Client: The target is a thioesterase from Bacteroidota.

Target sequence: MYTAETIIRVRYSETDQMGYVYYGNYGQYYEVSRVEAMRNLGLPYKMVEEKGYIMPVVSMYVKYIKPAFYDDLLTLKTSIKELPNMRIKYDYEIFNEKKLLINYGETVHAFVKINVGKPFPAPEWLLEKLQPFF

Starting minibinder sequence: MTFAERQLEIFLRFIRKHGSSSEWAKHLFEFAQEMVEEAKNEGNDEVREIWEGLAEEVKKMMQ

Modelled complex:
């Protein structure tokens, strides 16, 4: 499987009046994590677009285990556990500084050819980048 | 701004940049309607909102 990590520090603007990360903000953390995972694979999303594809989200799940707070340092881990076909699935894990799992989830994305406007199978250039990890 | 609103705005930006024909718009509308139904069946309210918003905007382009 392919795995990548990135680190963020929770900002004040990402928290509610109690200092907890707002529940709706974890989807943005997943986005940060997935964007960096694709960059580390050699396929930043700008390049995916230049190759004529967008990857819109078609499913998302979030499980909240423990809260995160303003100024926490979080480790965001993204995994791709299976070669994609018509869809790609990203698995996410978020760890606090004590290395405790505080959140996990998944997103599933389609591959849409920009000039056609329809879903297509995973492009060969993506499968080539992922193949070494499988 | 919510996750759904952000994703919809990004997607609409692509549609406006790359939409070029009524056939293109029809294909994307049909896909969006399929994604709405899939999201409803899975109880994915945020994902449903993204695809409903997209379907509405694409439908306007077809008229």

Consultant: All the structures and binding changes discussed here are computed by a model, with none measured experimentally.

Client: What does Trp24Pro do to the binder?

Consultant: Predicted affinity increases, and this mutant becomes the parent sequence. In the binder's second helix, Trp24 hydrogen-bonds to the backbone of target Ile114 and lies against Asn115, Vval116 and Gly117. Proline keeps only the Asn115 and Val116 contacts, so the contacts alone don't explain the gain. Its rigid ring may help set the start of the helix beside this target loop.

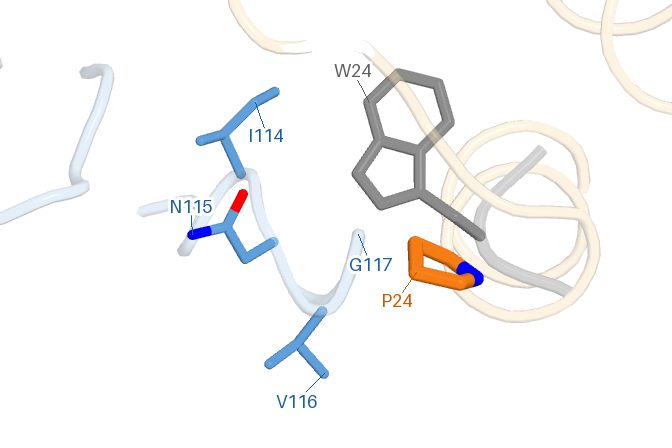
Trp24Pro beside target Ile114, Asn115, Val116 and Gly117, with the old side chain gray, the new one orange and target residues blue. Here and below, any dashes link polar atoms that lie close in one sampled model; the text follows the consensus of the predictions, so the two can differ.

Client: What about His27Ala, along the same helix?

Consultant: This is expected to be a much weaker binder. His27 hydrogen-bonds to the backbone of target Val116 and rests against Gly117 and Lys118. With alanine, the model finds no reliable placement for the binder. A methyl group cannot make that hydrogen bond, which probably helps anchor the helix.

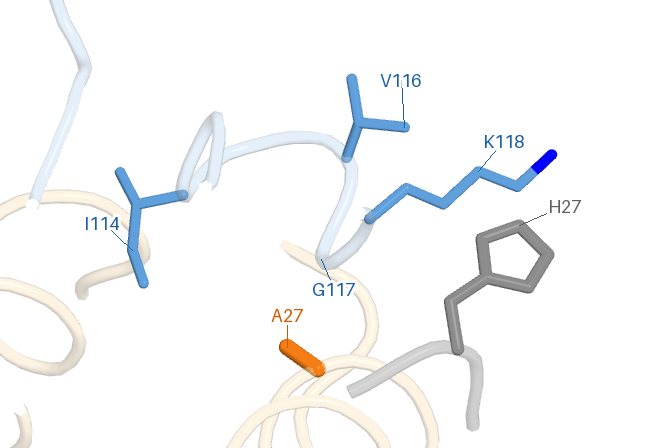
His27Ala overlaid on the parent's pose, with target Ile114, Val116, Gly117 and Lys118.

Client: How does Phe31Ile fare?

Consultant: Predicted affinity decreases sharply. Phe31, also in the second helix, sits on a nonpolar patch formed by target Ala110, Val112 and Pro119, and the mutant has no convincing bound arrangement. Isoleucine is hydrophobic too, but its shorter, branched shape presumably cannot cover the patch as the flat ring does.

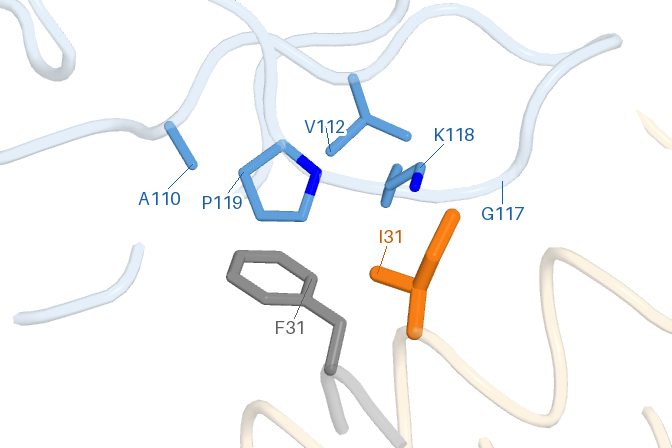
Phe31Ile with target Ala110, Val112, Gly117, Lys118 and Pro119.

Client: And Val47Lys, in the third helix?

Consultant: The calculation strongly disfavors it. Val47 nestles against Val58 and Ser59 on a target strand, whereas the lysine mutant cannot be positioned with confidence. A long, charged side chain seems poorly suited to this close contact.

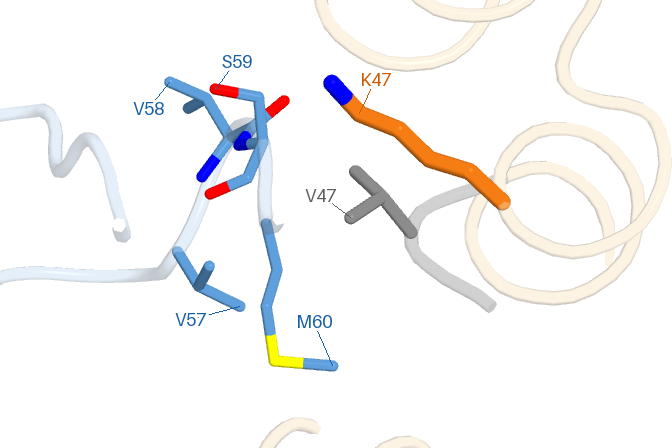
Val47Lys superimposed on the parent's pose, beside target Val57 through Met60.

Client: What happens with Phe31Trp?

Consultant: Predicted affinity decreases. Tryptophan retains the contacts with target Ala110, Val112 and Pro119 and also reaches Pro56 and Val58, while binder Phe14 picks up target Tyr53. Touching more residues need not mean fitting better. Taken with the isoleucine result, this suggests a site matched to the size and shape of phenylalanine.

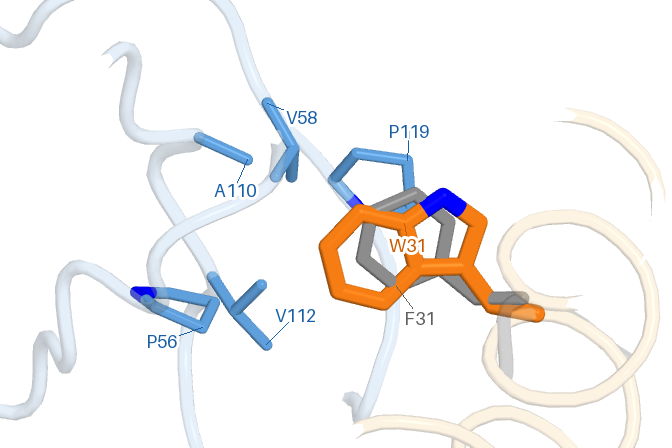
Phe31Trp among target Pro56, Val58, Ala110, Val112 and Pro119.

Client: How does His27Tyr compare with the parent sequence?

Consultant: It is expected to be a weaker binder. Tyrosine still leans on target Lys118, but loses the Gly117 contact and the hydrogen bond to the Val116 backbone. Binder Phe14 again gains target Tyr53. The longer tyrosine side chain probably holds its polar group too far out to replace histidine's bond.

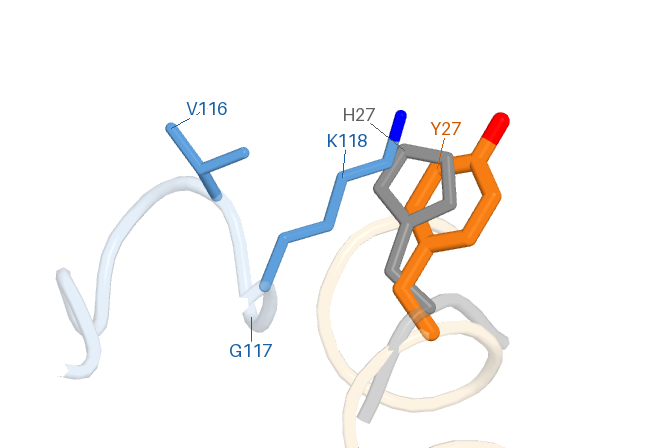
His27Tyr next to target Val116, Gly117 and Lys118.

Client: What does Val47Thr give?

Consultant: A large decrease in predicted affinity. Where valine sits against target Val58 and Ser59, threonine leaves the binder's placement uncertain. The two side chains have nearly the same shape, with a hydroxyl in place of a methyl, so nonpolar character appears to matter here as well as size.

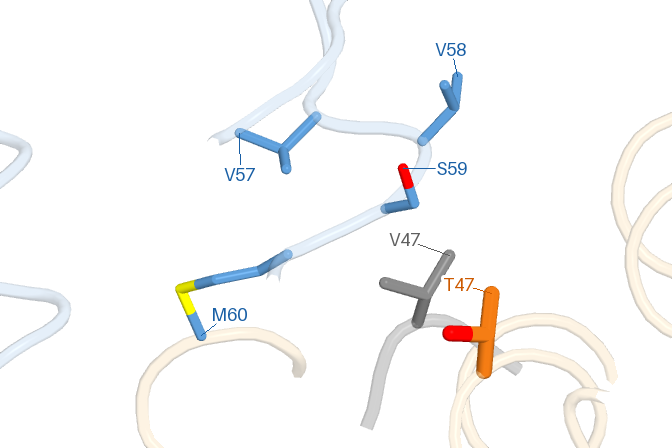
Val47Thr alongside target Val57, Val58, Ser59 and Met60.

Client: And Val47Asp?

Consultant: This replacement is heavily disfavored by the calculation. No dependable complex emerges to preserve valine's contacts with target Val58 and Ser59. Pressing a carboxylate against that strand would likely strip away its water without offering a compensating charge.

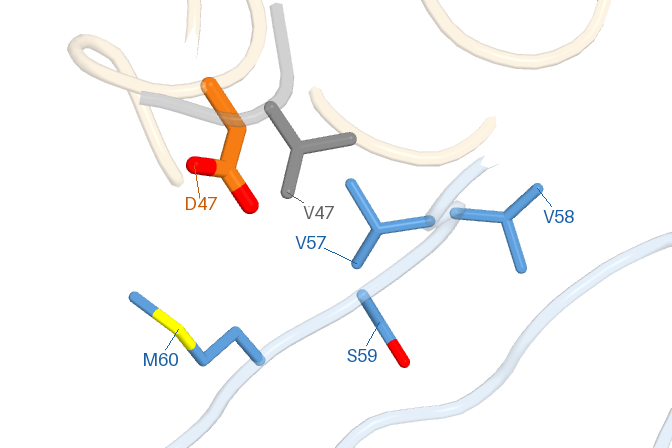
Val47Asp placed on the parent's pose, with target Val57 through Met60.

Client: What is the effect of Phe11Ile, in the first helix?

Consultant: Predicted affinity increases greatly, and the parent sequence now carries Trp24Pro + Phe11Ile. Phe11 lies against target Ile54 and Pro56, while isoleucine only grazes them, and binder Phe14 gains a contact with target Tyr53. That contact also appears in disfavored mutants, so it is unlikely to explain the gain alone. Perhaps the smaller side chain lets the surrounding interface settle better, but the contacts don't establish this.

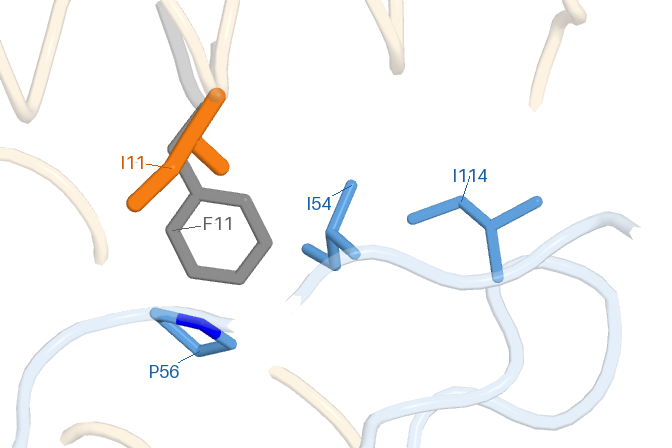
Phe11Ile near target Ile54, Pro56 and Ile114.

Client: How does His27Tyr behave on this parent sequence?

Consultant: Predicted affinity again decreases. This time tyrosine keeps both target Gly117 and Lys118, and binder Phe3 and Gln7 gain contacts with target Val57. The hydrogen bond to the target's Val116 backbone is missing in both backgrounds, which makes its loss the likeliest cause.

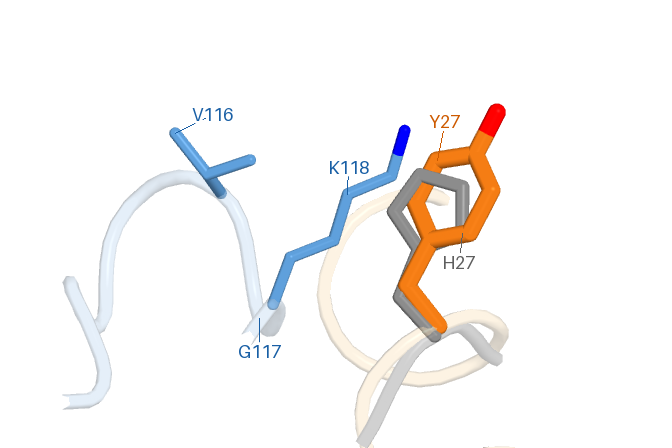
His27Tyr in the Ile11 background, with target Val116, Gly117 and Lys118.

Client: What about Arg6Leu?

Consultant: The mutant is expected to bind far more weakly. Arg6, in the first helix, forms a salt bridge with Glu31 on a target helix and lies against both it and Gln28. Leucine hardly reaches either. It has no charge to pair with the glutamate, so the missing salt bridge plausibly accounts for much of the drop.

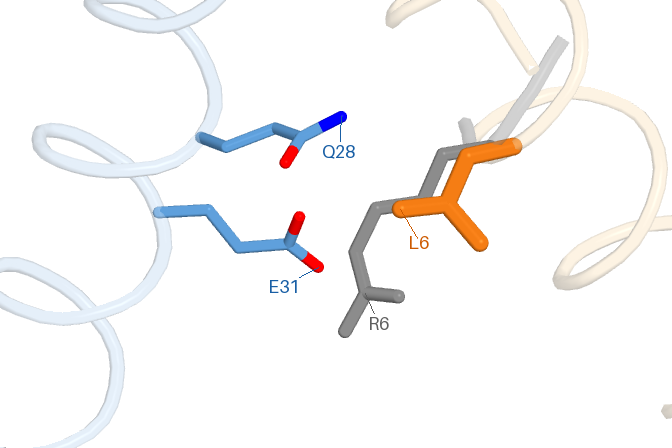
Arg6Leu opposite target Gln28 and Glu31.

Client: How does the calculation treat Trp51Leu?

Consultant: It strongly disfavors the replacement. From the third helix, Trp51 covers target Pro56, Val57 and Val58 and hydrogen-bonds to the Val57 backbone. Leucine makes no consistent contact, and the binder shifts. Binder Phe3 leaves target Gly27 and Met60 for Tyr45 and Glu31, making a backbone hydrogen bond to the latter, while binder Arg6 loses its salt bridge. Tryptophan thus seems to help orient the whole binder.

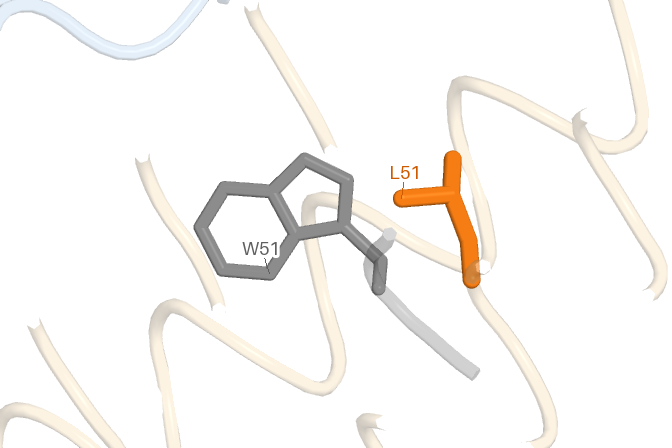
Trp51Leu, with the parent binder overlaid on the mutant's pose.

Client: What does Val47Arg do?

Consultant: Predicted affinity falls steeply. Arginine keeps the contacts with target Val58 and Ser59 and adds a hydrogen bond to the Val58 backbone, but the binder moves. Its Phe3 trades target Gly27 and Met60 for Glu31 and Tyr45, and its Gln7 loses the hydrogen bond to target Glu31 and meets Ile54. Accommodating this long, charged residue apparently costs more than the new bond returns.

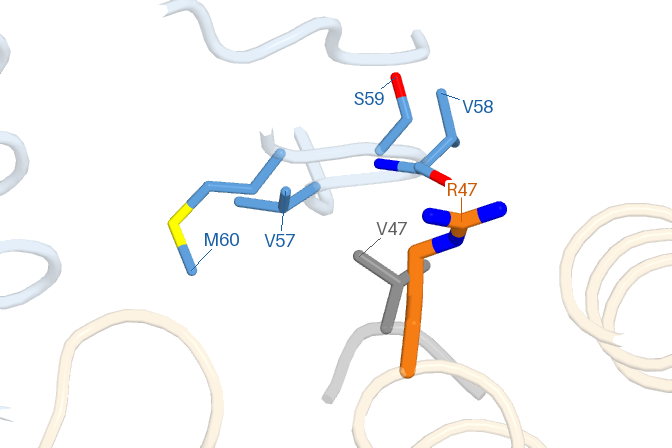
Val47Arg by target Val57, Val58, Ser59 and Met60.

Client: And the neighboring replacement, Glu46Pro?

Consultant: It is expected to make a weaker binder. Glu46, in the third helix, touches target Met60, and proline has no lasting contact with the target. Glutamate's methylene groups may provide a useful surface for the methionine, and proline could also disturb the local backbone.

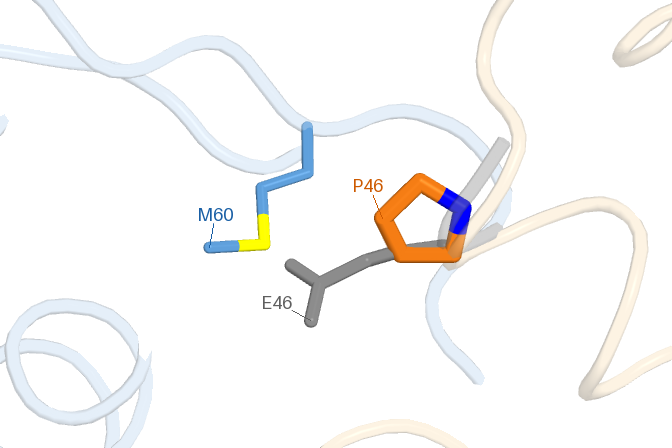
Glu46Pro with target Met60.

Client: What comes of Ser20Met?

Consultant: The calculation favors it, and it joins the parent sequence. Ser20, in the loop between the binder's first two helices, has no stable contact with the target. Methionine reaches target Ile114, although binder Phe14 loses target Tyr53. A flexible, nonpolar side chain suits an isoleucine partner, and the added hydrophobic contact probably explains the gain.

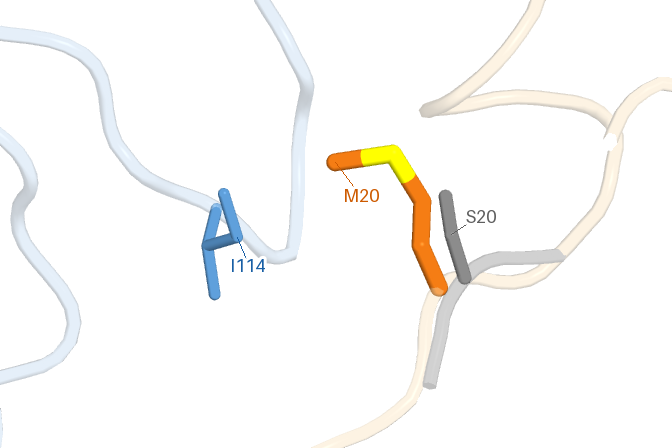
Ser20Met beside target Ile114.

Client: How about Trp51Met?

Consultant: Predicted affinity drops substantially. Trp51 rests on target Pro56 and Val58 and bonds to the Val57 backbone, whereas methionine merely brushes Pro56 and Val57. Binder Arg6 also loses its packing against target Glu31, Gln7 its hydrogen bond to that glutamate, and Phe14 its contact with target Glu49. As with leucine, hydrophobicity seems insufficient without the broad ring and its hydrogen-bond donor.

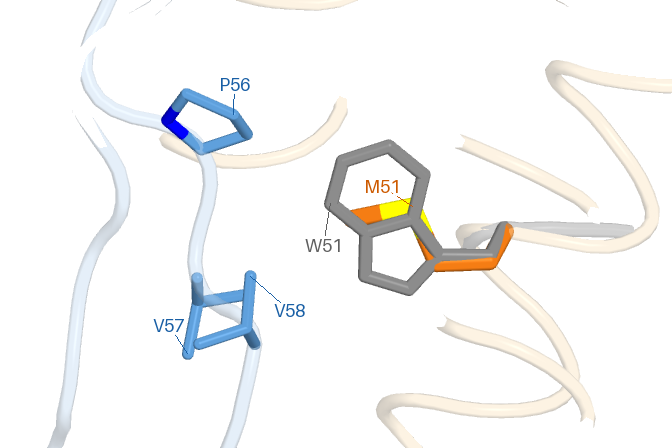
Trp51Met near target Pro56, Val57 and Val58.

Client: What is the result for His27Leu?

Consultant: A much weaker binder is expected. Leucine touches target Lys118 but gives up Gly117 and the Val116 backbone bond. Binder Phe31 also loses target Ala110, and binder Trp51 loses target Val58. Together with alanine and tyrosine, this points to a need for a precisely placed polar group here.

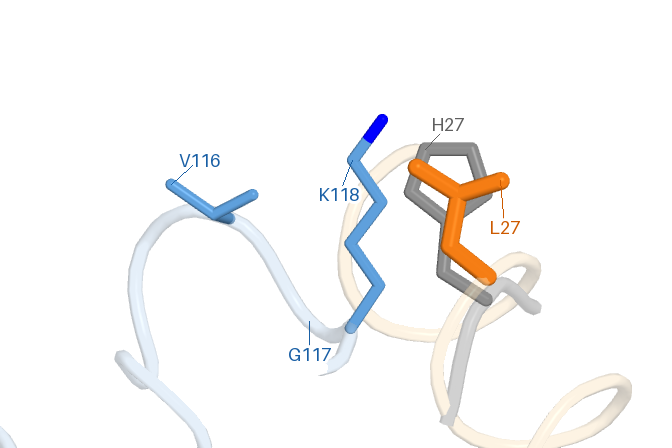
His27Leu alongside target Val116, Gly117 and Lys118.

Client: And Pro24Glu?

Consultant: Predicted affinity decreases by a wide margin. Glutamate contacts target Asn115 and Val116 just as proline does, and binder Phe14 gains target Gly52, so the contacts offer no clear reason. Proline's advantage over both tryptophan and glutamate may come from its compact shape and constrained backbone.

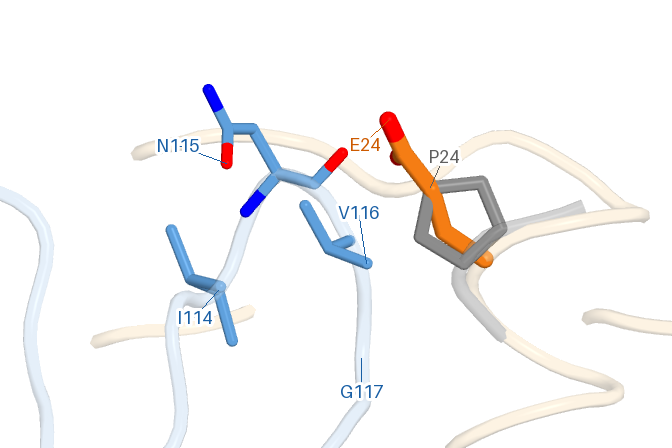
Pro24Glu with target Ile114, Asn115, Val116 and Gly117.

Client: Which design ranks highest overall?

Consultant: Phe11Ile + Ser20Met + Trp24Pro, which is expected to be a far stronger binder than the starting design and has a confidently modelled interface.

Its sequence is: MTFAERQLEIILRFIRKHGMSSEPAKHLFEFAQEMVEEAKNEGNDEVREIWEGLAEEVKKMMQ

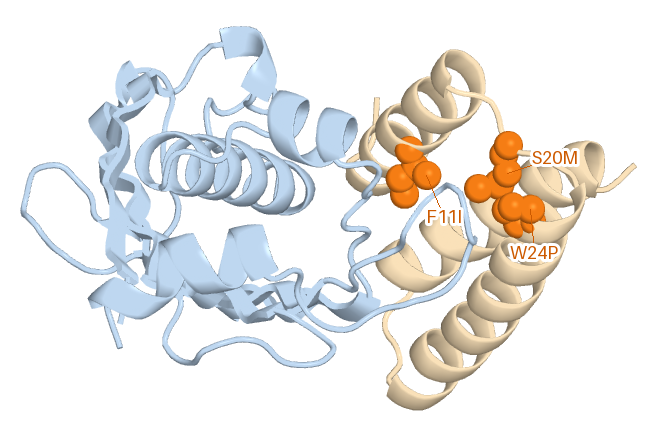
The whole complex, with the target pale blue, the binder pale orange and the side chains of Phe11Ile + Ser20Met + Trp24Pro as orange spheres.

Client: What does this target want from a binder?

Consultant: The predictions favor closely fitted nonpolar contacts combined with hydrogen bonds to the target's backbone. Along target Pro56 to Met60, they favor binder Trp51 for its ring and its bond to Val57, a small nonpolar Val47, and Glu46 over proline. At the target loop from Ala110 to Pro119, they favor binder His27 bonding to the Val116 backbone, Phe31 on the hydrophobic patch, a rigid Pro24, and Met20 reaching Ile114. In the binder's first helix, they favor a positive Arg6 opposite target Glu31, and isoleucine over phenylalanine at position 11.

Other modelled contacts go untested by replacement. Binder Phe3, Phe14, Ile15 and Met35 supply nonpolar surface, Gln7 hydrogen-bonds to target Glu31, the Leu28 backbone bonds to that of target Gly117, and Glu38 pairs with target Arg87.

The predictions disfavor polar or charged residues at binder position 47, aliphatic substitutes for Phe31 or Trp51, a larger ring at 31, glutamate at 24, and replacements that remove the His27 hydrogen bond or the Arg6 salt bridge. Extra contacts alone are a poor guide, especially when they come with a shift of the binder away from these anchors.